# Editing an antibody Fv against an EVE domain-containing protein

Target, an EVE domain-containing protein from Alphaproteobacteria: MTTRYWIGVASRDHVKAAESGGFCQFRHGRTAPIRRLSTGDGVVYYSPRERMGEGAYVRAFTAIGEIRSGTAYHAEQSACFDPWRRDVDYRSANDAPIAPLLGQLSFVRENPNWGLLMRQGFFEITQTDFDAIAKAMGKRPPSPAGGVE

Starting Fv, with heavy chain (HC) and light chain (LC) each numbered sequentially: VH: EVQLQESGPSLVKPSQTLSLTCSVTGDSLNPVRMSWIRKFPGNKLEYMGYILKNGKTSYHPSLKSRISITRDTSKNQYYLQLNSVTTEDTATYYCASYSDAVWGAGTTVTVSS VL: DIVLTQSPATLSVTPGDSVSLSCRASQSIDKGLHWYQQKSHESPRLLIKYASKLESGIPSRFSGSGSGTDFTLSINSVETEDFGMYFCQQDYSYPYTFGGGTKLEIK

Computed backbone of the complex, before any changes:
């Protein structure tokens, strides 16, 4: 069995909730993306904005990890929304802006309309692309001028 | 670079509650998951449970009735509480983070009269 | 409970030898098996996740293979710092369990 690697697209606030809960869900909780995941697969989230539909631009990769053992499950998130999920071992990682990576990413070079891939909300990438993103997310972010956080 | 350090009593009497603290220091202070694992005399390891950033816990079924894992993110501390201990709870206790890649130094706890 | 059986219990080798350590699960655990090293007086260190994924910072002489019930940790050209205990651990099903360990010692 060959390990596969995936990008999911969601606002940063939704990604941080999923990260904090140790799970993933894609394309508004649809079953089909979740059923494609196998134990040990790499997953990375890309966030165009802080909040869905609006909010400050983020345009960064915001969470990264591996699919845990177990099966897909149905979760109750709200009264009328029960998304399909898998549990994820999230890595400790920093946000990584996509702009510096565009020249390295094969899904960008091989797809003139890669923005449409991002709008699909879930798609497969190569291990090389995943590793480049992971390396970028391992870098310490630039320090804010004069700030302490 | 992240460092984890366990602290707490080295001796606890049977029937009492064992309380341990895991302190997190270093560049990244907000782990997604904090696990507690113990090693018994004779080199047997047991995965006790974990707590996620959102406070969700998962416990070993045999411990579920007497274990509690909690956290205080403002102090960067995680806590293990094990009630009603017996001599069978004598072990070295570890906390581990970052998908169990980073472990504390461990703290040895003896349960004895 | 899923029992993980590690063999051999002890493996005596000379630095430079290549070795394989076995972990067998009592039922299929897919790729939900992880390998740890614990040297004397140290904390466990994660080597391999999900049967074959080498953890960041672990030397490439370590590799893992297997799926289902039979898993192998391989060390190509053992170095003196590799001596110690090796444990497999599964997270496929509760309760999560560890194997009994293999001691790698100098001949």
């Amino acid at each position: 069995m060959t390990t596969r690697y995936w990008i999911g697209v969601a606002s940063r606030d939704h990604v941080k909730a999923a990260e904090s809960g140790g799970f993933c869900q894609f394309r508004h909780g649809r079953t089909a993306p979740i059923r494609r995941l196998s134990t040990g697969d790499g997953v990375v989230y890309y966030s165009p904005r802080e909040r869905m539909g609006e909010g400050a631009y983020v345009r960064a990769f915001t969470a990264i990890g591996e699919i845990r053992s177990g099966t897909a499950y149905h979760a109750e998130q709200s009264a009328c929304f029960d998304p399909w999920r898998r549990d994820v071992d999230y890595r400790s990682a920093n946000d990584a802006p996509i702009a510096p990576l565009l020249g390295q990413l094969s899904f960008v070079r091989e797809n003139p309309n890669w923005g449409l891939l991002m709008r699909q909300g879930f798609f497969e990438i190569t291990q090389t692309d995943f590793d480049a993103i992971a390396k970028a997310m391992g870098k310490r972010p630039p320090s804010p001028a004069g700030g302490v956080e | 670079e992240v460092q984890l350090q366990e602290s707490g009593p080295s001796l606890v009497k049977p029937s009492q509650t064992l309380s341990l603290t895991c302190s997190v220091t270093g560049d990244s202070l907000n782990p997604v998951r904090m696990s507690w694992i113990r090693k018994f005399p004779g080199n047997k390891l047991e995965y006790m449970g974990y707590i996620l950033k959102n406070g969700k816990t998962s416990y070993h079924p045999s411990l579920k009735s007497r274990i509690s894992i909690t956290r205080d993110t403002s102090k960067n501390q995680y806590y293990l509480q094990l009630n009603s201990v017996t001599t069978e709870d004598t072990a070295t206790y570890y906390c581990a983070s970052y998908s169990d890649a980073v472990w504390g130094a461990g703290t040895t706890v003896t349960v004895s009269s | 409970d899923i029992v993980l059986t590690q063999s051999p219990a002890t493996l005596s080798v000379t630095p430079g030898d290549s070795v394989s350590l076995s972990c067998r699960a009592s039922q299929s655990i897919d790729k939900g098996l992880h390998w740890y090293q614990q040297k004397s007086h140290e904390s466990p260190r994660l080597l391999i996740k999900y049967a074959s994924k080498l953890e960041s910072g672990i030397p490439s002489r370590f590799s893992g293979s297997g799926s289902g019930t039979d898993f192998t940790l391989s060390i190509n050209s053992v170095e003196t710092e590799d001596f110690g205990m090796y444990f497999c651990q599964q997270d496929y099903s509760y309760p999560y369990t560890f194997g009994g360990g293999t001691k790698l010692e100098i001949k």

All structures and binding changes here come from computation, not from lab measurements.

## Step 1: HC Ser99 and LC Tyr92

If the binder takes on HC serine 99 to alanine and LC tyrosine 92 to lysine, its engagement with the target will likely be enhanced. Both keep their partners: Ala99 in CDR-H3 lies against target Asp89, and Lys92 in CDR-L3 against target Ser69. HC Asp100 gains hydrogen bonds to target Ser92, HC Tyr98 moves from that serine to Asp89, and LC Asp30 loses its hydrogen bond to target Thr39. Neither edit can be credited alone. Both enter the baseline.

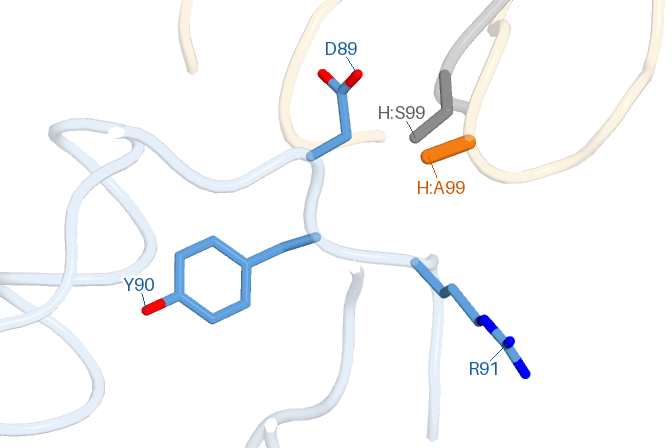
HC serine 99 to alanine near target Asp89, Tyr90 and Arg91, with the old side chain gray, the new one orange and target residues blue. Here and below, any dashes link polar atoms that lie close in one sampled model; the text follows the consensus of the predictions, so the two can differ.

## Step 2: LC Lys49

LC lysine 49 to serine produces weaker predicted binding. This framework lysine forms a salt bridge with target Glu66, while the short, neutral serine makes no lasting contact. LC Lys53 also loses its hydrogen bond to the target Gly40 backbone. The bridge seems worth the repulsion from nearby target Arg91, and Lys49 stays.

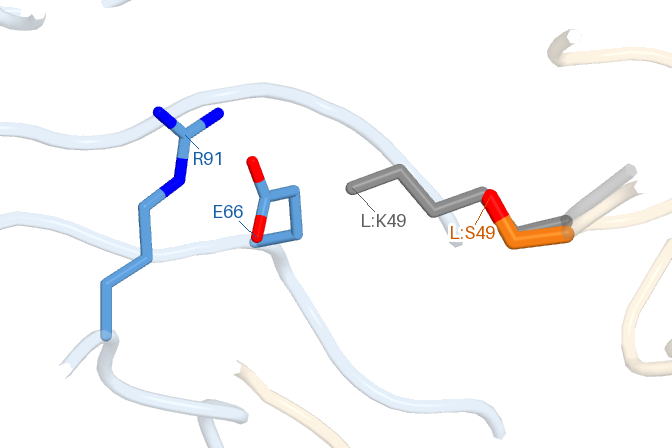
LC lysine 49 to serine, with target Glu66 and Arg91.

## Step 3: LC Gly32

The LC glycine 32 to serine variant is predicted to bind worse than the baseline. Glycine, in CDR-L1, only grazes target Ser69. Serine hydrogen-bonds to it, but LC Asp91 loses its own bond there, and HC Tyr98 leaves target Asp89. The new side chain may simply displace better contacts, so glycine remains.

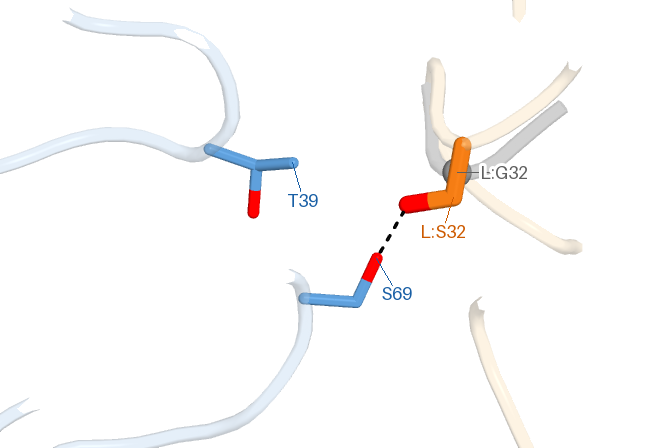
LC glycine 32 to serine, with target Thr39 and Ser69.

## Step 4: HC Leu52 and LC Tyr50

With HC leucine 52 to isoleucine and LC tyrosine 50 to tryptophan, engagement will likely be severely impaired. Ile52 in CDR-H2 rests on target Gly21, which leucine only brushes. Trp50 in CDR-L2 covers target Thr39, Gly40 and Glu66 as tyrosine does, but the LC Lys49 bridge to Glu66 disappears. The larger ring may crowd it out, though the edits are not separated. Neither is kept.

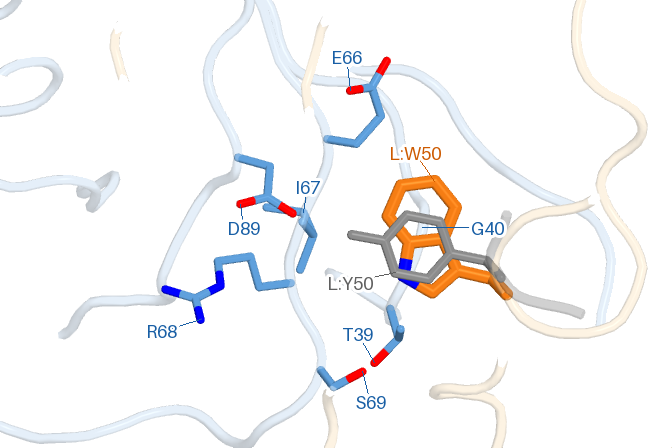
LC tyrosine 50 to tryptophan, with target Thr39, Gly40, Glu66 to Ser69 and Asp89.

## Step 5: HC Val32

What HC valine 32 to alanine produces is tighter predicted binding. This CDR-H1 position gives up target Glu19 and keeps target Tyr90. Meanwhile HC Ser28 gains contact with target Ala93 and a hydrogen bond to Asn94, and HC Ala99 reaches target Arg91, although HC Tyr98 slips off Asp89. The smaller side chain plausibly lets the HC settle closer to this target loop. Ala32 joins the baseline.

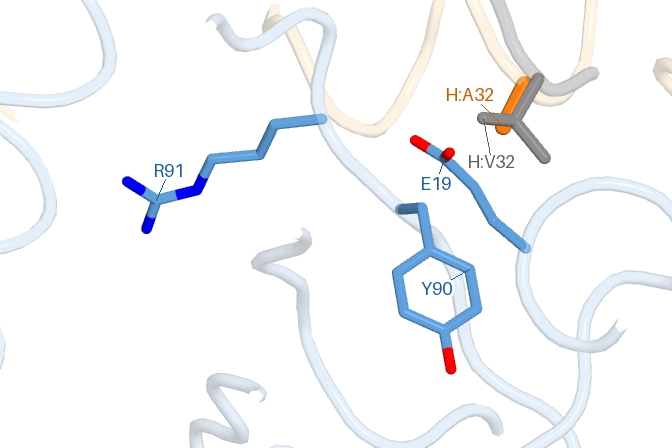
HC valine 32 to alanine, with target Glu19, Tyr90 and Arg91.

## Step 6: HC Tyr98

Against the baseline, the HC tyrosine 98 to phenylalanine variant is computed to bind better. The CDR-H3 ring goes from skimming target Asp89 to resting against it, and LC Tyr50 gains contact with target Glu66. Removing the hydroxyl may let the ring fit closer without burying an unpaired polar group. Phe98 is carried forward.

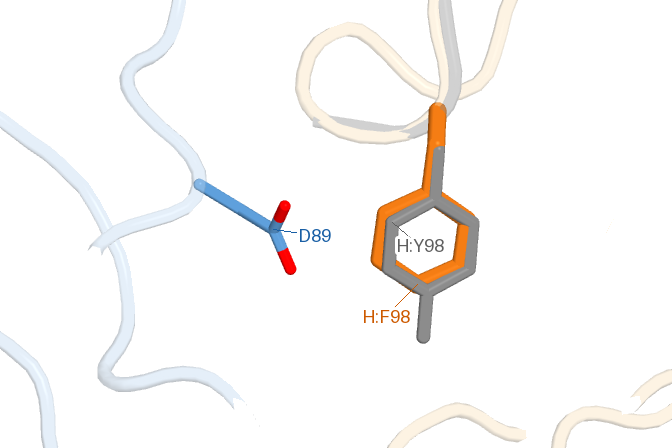
HC tyrosine 98 to phenylalanine, with target Asp89.

## Step 7: HC Arg33

If the binder takes on HC arginine 33 to alanine, its engagement will likely be greatly impaired. Arg33 in CDR-H1 lies against target Arg68 despite their like charges, an arrangement that flat guanidinium groups can tolerate. Alanine holds no steady contact, and HC Ala99 loses target Arg91. The packing appears to outweigh the repulsion, and Arg33 stays.

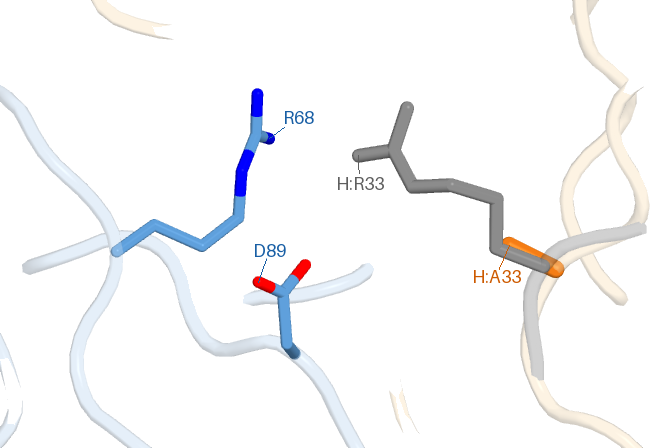
HC arginine 33 to alanine, with target Arg68 and Asp89.

## Step 8: HC Asp100 and LC Tyr50

HC aspartate 100 to leucine with LC tyrosine 50 to arginine produces far weaker predicted binding. The variant cannot be placed reliably, so its contacts are unknown. In the baseline, Asp100 in CDR-H3 hydrogen-bonds to target Ser92, which a leucine side chain cannot do. Tyr50 hydrogen-bonds to target Asp89, and arginine there would add positive charge beside LC Lys49. Either edit could be responsible, and both are dropped.

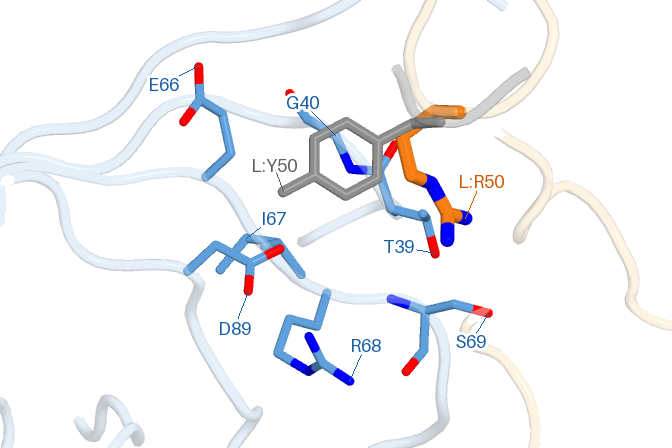
LC tyrosine 50 to arginine, laid onto the earlier pose, with target Thr39, Gly40, Glu66 to Ser69 and Asp89.

## Step 9: HC Ser28

The HC serine 28 to arginine variant is predicted to bind about as well as the baseline. Both CDR-H1 residues touch target Ser92 and Ala93. Arginine gives up the hydrogen bond to target Asn94 but reaches Gly138, while HC Asn30 picks up Ser92. These changes seem to cancel, and Ser28 remains.

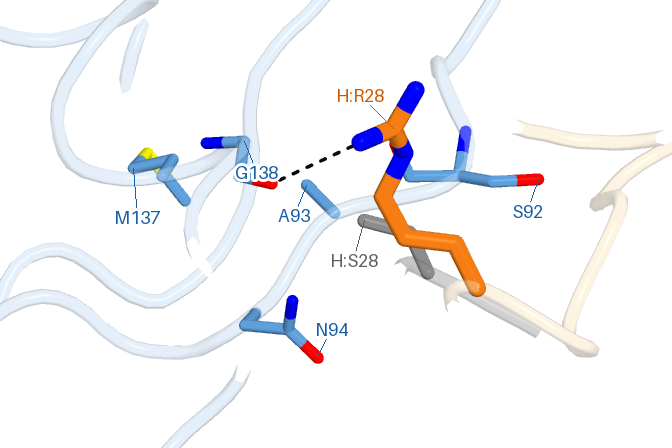
HC serine 28 to arginine, with target Ser92, Ala93, Asn94, Met137 and Gly138.

## Step 10: HC Arg33

With HC arginine 33 to tyrosine, engagement will likely be heavily impaired. The ring does not take over the contact with target Arg68, and the binder shifts position. LC Tyr50 loses target Glu66, and LC Lys92 loses target Gly70. Given the alanine result, this site seems to need arginine's reach or charge, which bulk alone cannot replace. The baseline stands.

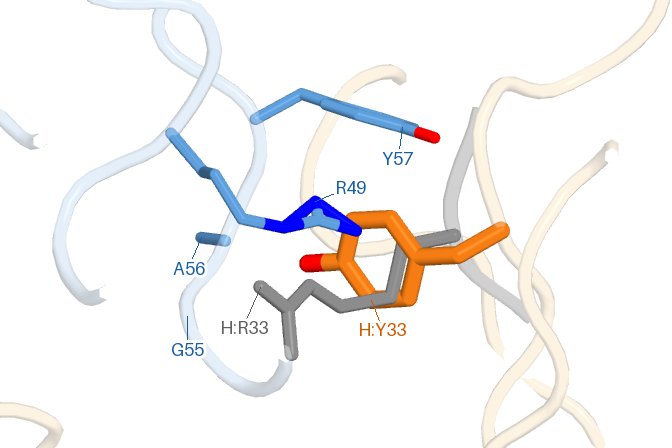
HC arginine 33 to tyrosine, with the old binder laid onto the new pose, near target Arg49, Gly55, Ala56 and Tyr57.

## Step 11: LC Gly32

What LC glycine 32 to arginine produces is much weaker predicted binding. No dependable placement emerges to explain it. Since serine also fares worse than glycine, the space beside target Ser69 probably leaves little room for a side chain. Glycine is retained.

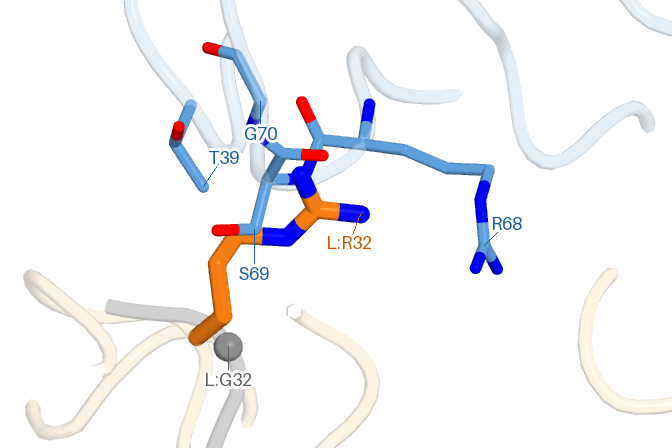
LC glycine 32 to arginine, laid onto the earlier pose, with target Thr39, Arg68, Ser69 and Gly70.

## Step 12: LC Asp30

The LC aspartate 30 to glutamine variant is computed to bind worse than the baseline. This CDR-L1 position loses its charge and trades a faint touch on target Thr39 for one on Gly70. Such marginal contacts do not explain the decline. Asp30 stays.

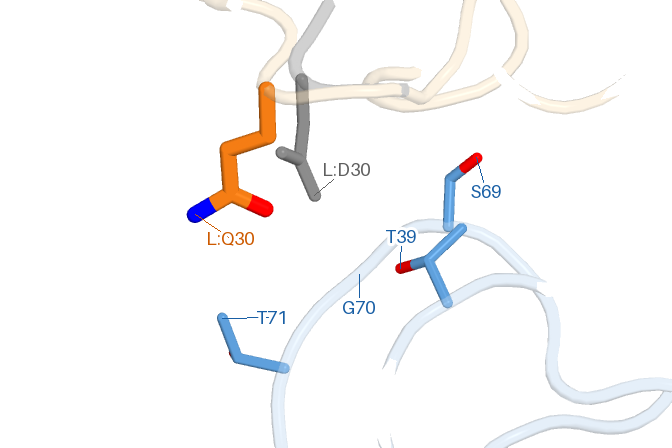
LC aspartate 30 to glutamine, with target Thr39, Ser69, Gly70 and Thr71.

## Step 13: HC Asn54

If the binder takes on HC asparagine 54 to tyrosine, its engagement will likely be impaired. Both CDR-H2 residues touch target Ser20, in a helix, but only with asparagine do the two backbones hydrogen-bond. Asparagine readily adopts tight turn geometries, so it may hold the loop in the shape this bond needs. It is kept.

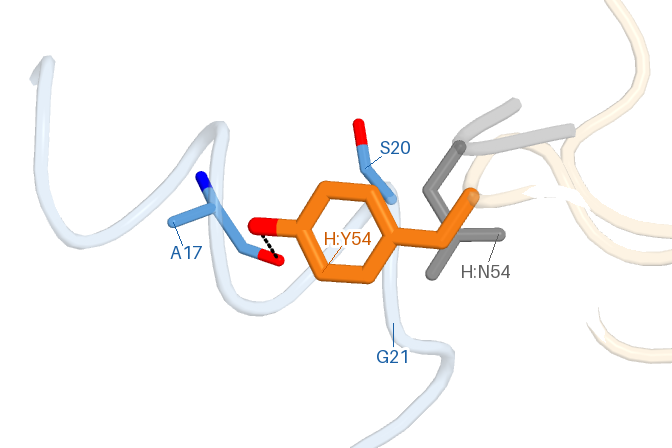
HC asparagine 54 to tyrosine, with target Ala17, Ser20 and Gly21.

## Step 14: HC Leu52

HC leucine 52 to alanine produces weaker predicted binding. In the current baseline, leucine rests on target Gly21. Alanine loses that contact, and HC Ala99 loses target Arg91. A glycine offers no side chain, so the binder probably has to supply the reach. Leu52 remains.

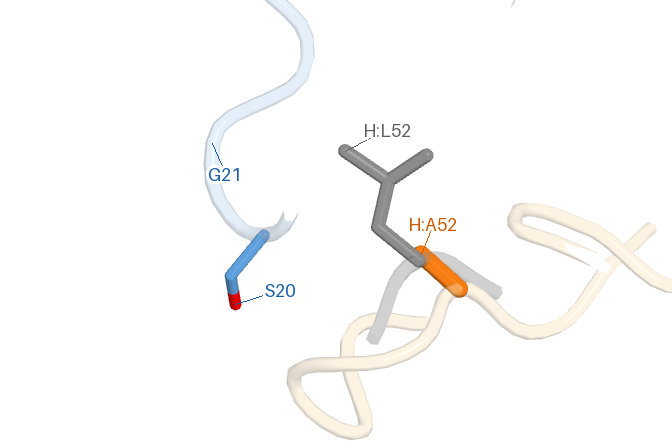
HC leucine 52 to alanine, with target Ser20 and Gly21.

## Step 15: LC Tyr50

Compared with the baseline, the LC tyrosine 50 to leucine variant is expected to bind worse. Tyrosine spans target Thr39, Gly40 and Glu66 and hydrogen-bonds to Asp89, whereas leucine keeps only Gly40. The binder shifts, and LC Lys92 loses target Gly70. A flat ring tipped with a hydroxyl seems to suit this patch, and Tyr50 stays.

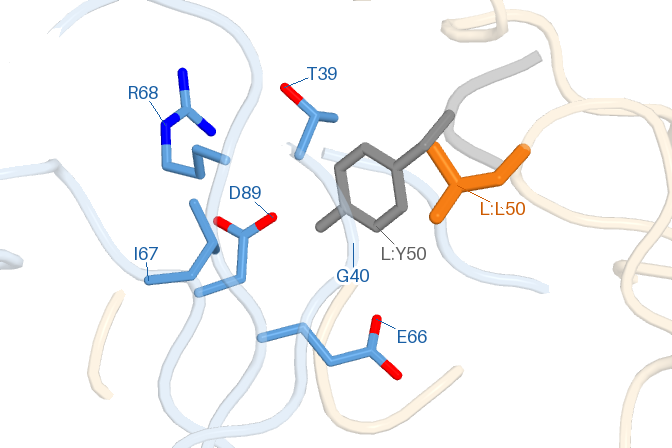
LC tyrosine 50 to leucine, with target Thr39, Gly40, Glu66, Ile67, Arg68 and Asp89.

## Step 16: HC Pro31

With HC proline 31 to leucine, engagement will likely be preserved. Either CDR-H1 residue only brushes target Ser92, which suggests a peripheral position. LC Asp30 regains its hydrogen bond to target Thr39 without clear benefit. The baseline keeps proline.

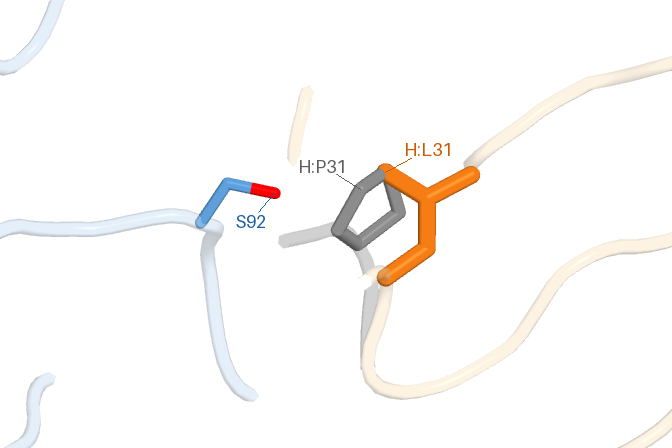
HC proline 31 to leucine, with target Ser92.

## Step 17: LC Asp91

What LC aspartate 91 to tryptophan produces is weaker predicted binding. Asp91 in CDR-L3 forms a salt bridge with target Arg68, though it sits near the like-charged target Asp89. Tryptophan lies against Arg68, bonds to it through its own backbone and hydrogen-bonds to Asp89. LC Asp30 and Gly32 also gain hydrogen bonds, but HC Ala99 loses target Arg91 and LC Lys92 loses target Gly70. The gains apparently cannot replace these contacts and the charge pair, so Asp91 stays.

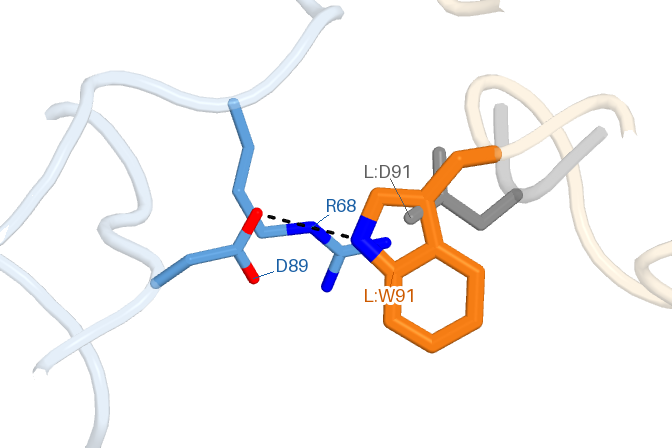
LC aspartate 91 to tryptophan, with target Arg68 and Asp89.

## The resulting design

The best design is the baseline from step 6, carrying HC Ala32, Phe98 and Ala99 and LC Lys92. It has a confidently modelled interface and is predicted to bind far better than the start.

Final sequence: VH: EVQLQESGPSLVKPSQTLSLTCSVTGDSLNPARMSWIRKFPGNKLEYMGYILKNGKTSYHPSLKSRISITRDTSKNQYYLQLNSVTTEDTATYYCASFADAVWGAGTTVTVSS VL: DIVLTQSPATLSVTPGDSVSLSCRASQSIDKGLHWYQQKSHESPRLLIKYASKLESGIPSRFSGSGSGTDFTLSINSVETEDFGMYFCQQDKSYPYTFGGGTKLEIK

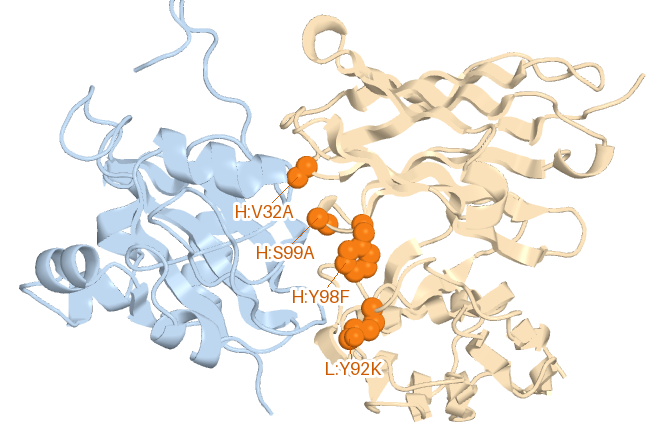
The whole final complex, with the target pale blue, the binder pale orange and the side chains that differ from the start as orange spheres.

## What this target wants

Along target Asp89 to Asn94, the predictions favor a close fit: a small side chain at HC 32 and a ring without a hydroxyl at HC 98. HC Ala99 and the hydrogen-bonding HC Asp100 also line this stretch, though neither is tested alone.

At target Glu66 and Arg68, they favor salt bridges from LC Lys49 and Asp91, the ring and hydroxyl of LC Tyr50, and HC Arg33 despite its like charge. At target Ser20 and Gly21, they favor HC Asn54 for its backbone bond and HC Leu52 for its reach. The untested HC Lys53 and LC Lys53 add modelled bridges to target Glu19 and Glu66, respectively.

HC 28 and 31 tolerate the substitutions tried. The predictions argue against replacing HC Arg33, adding a side chain at LC 32, changing LC Asp30 to glutamine, or trading a salt bridge for extra neutral contacts.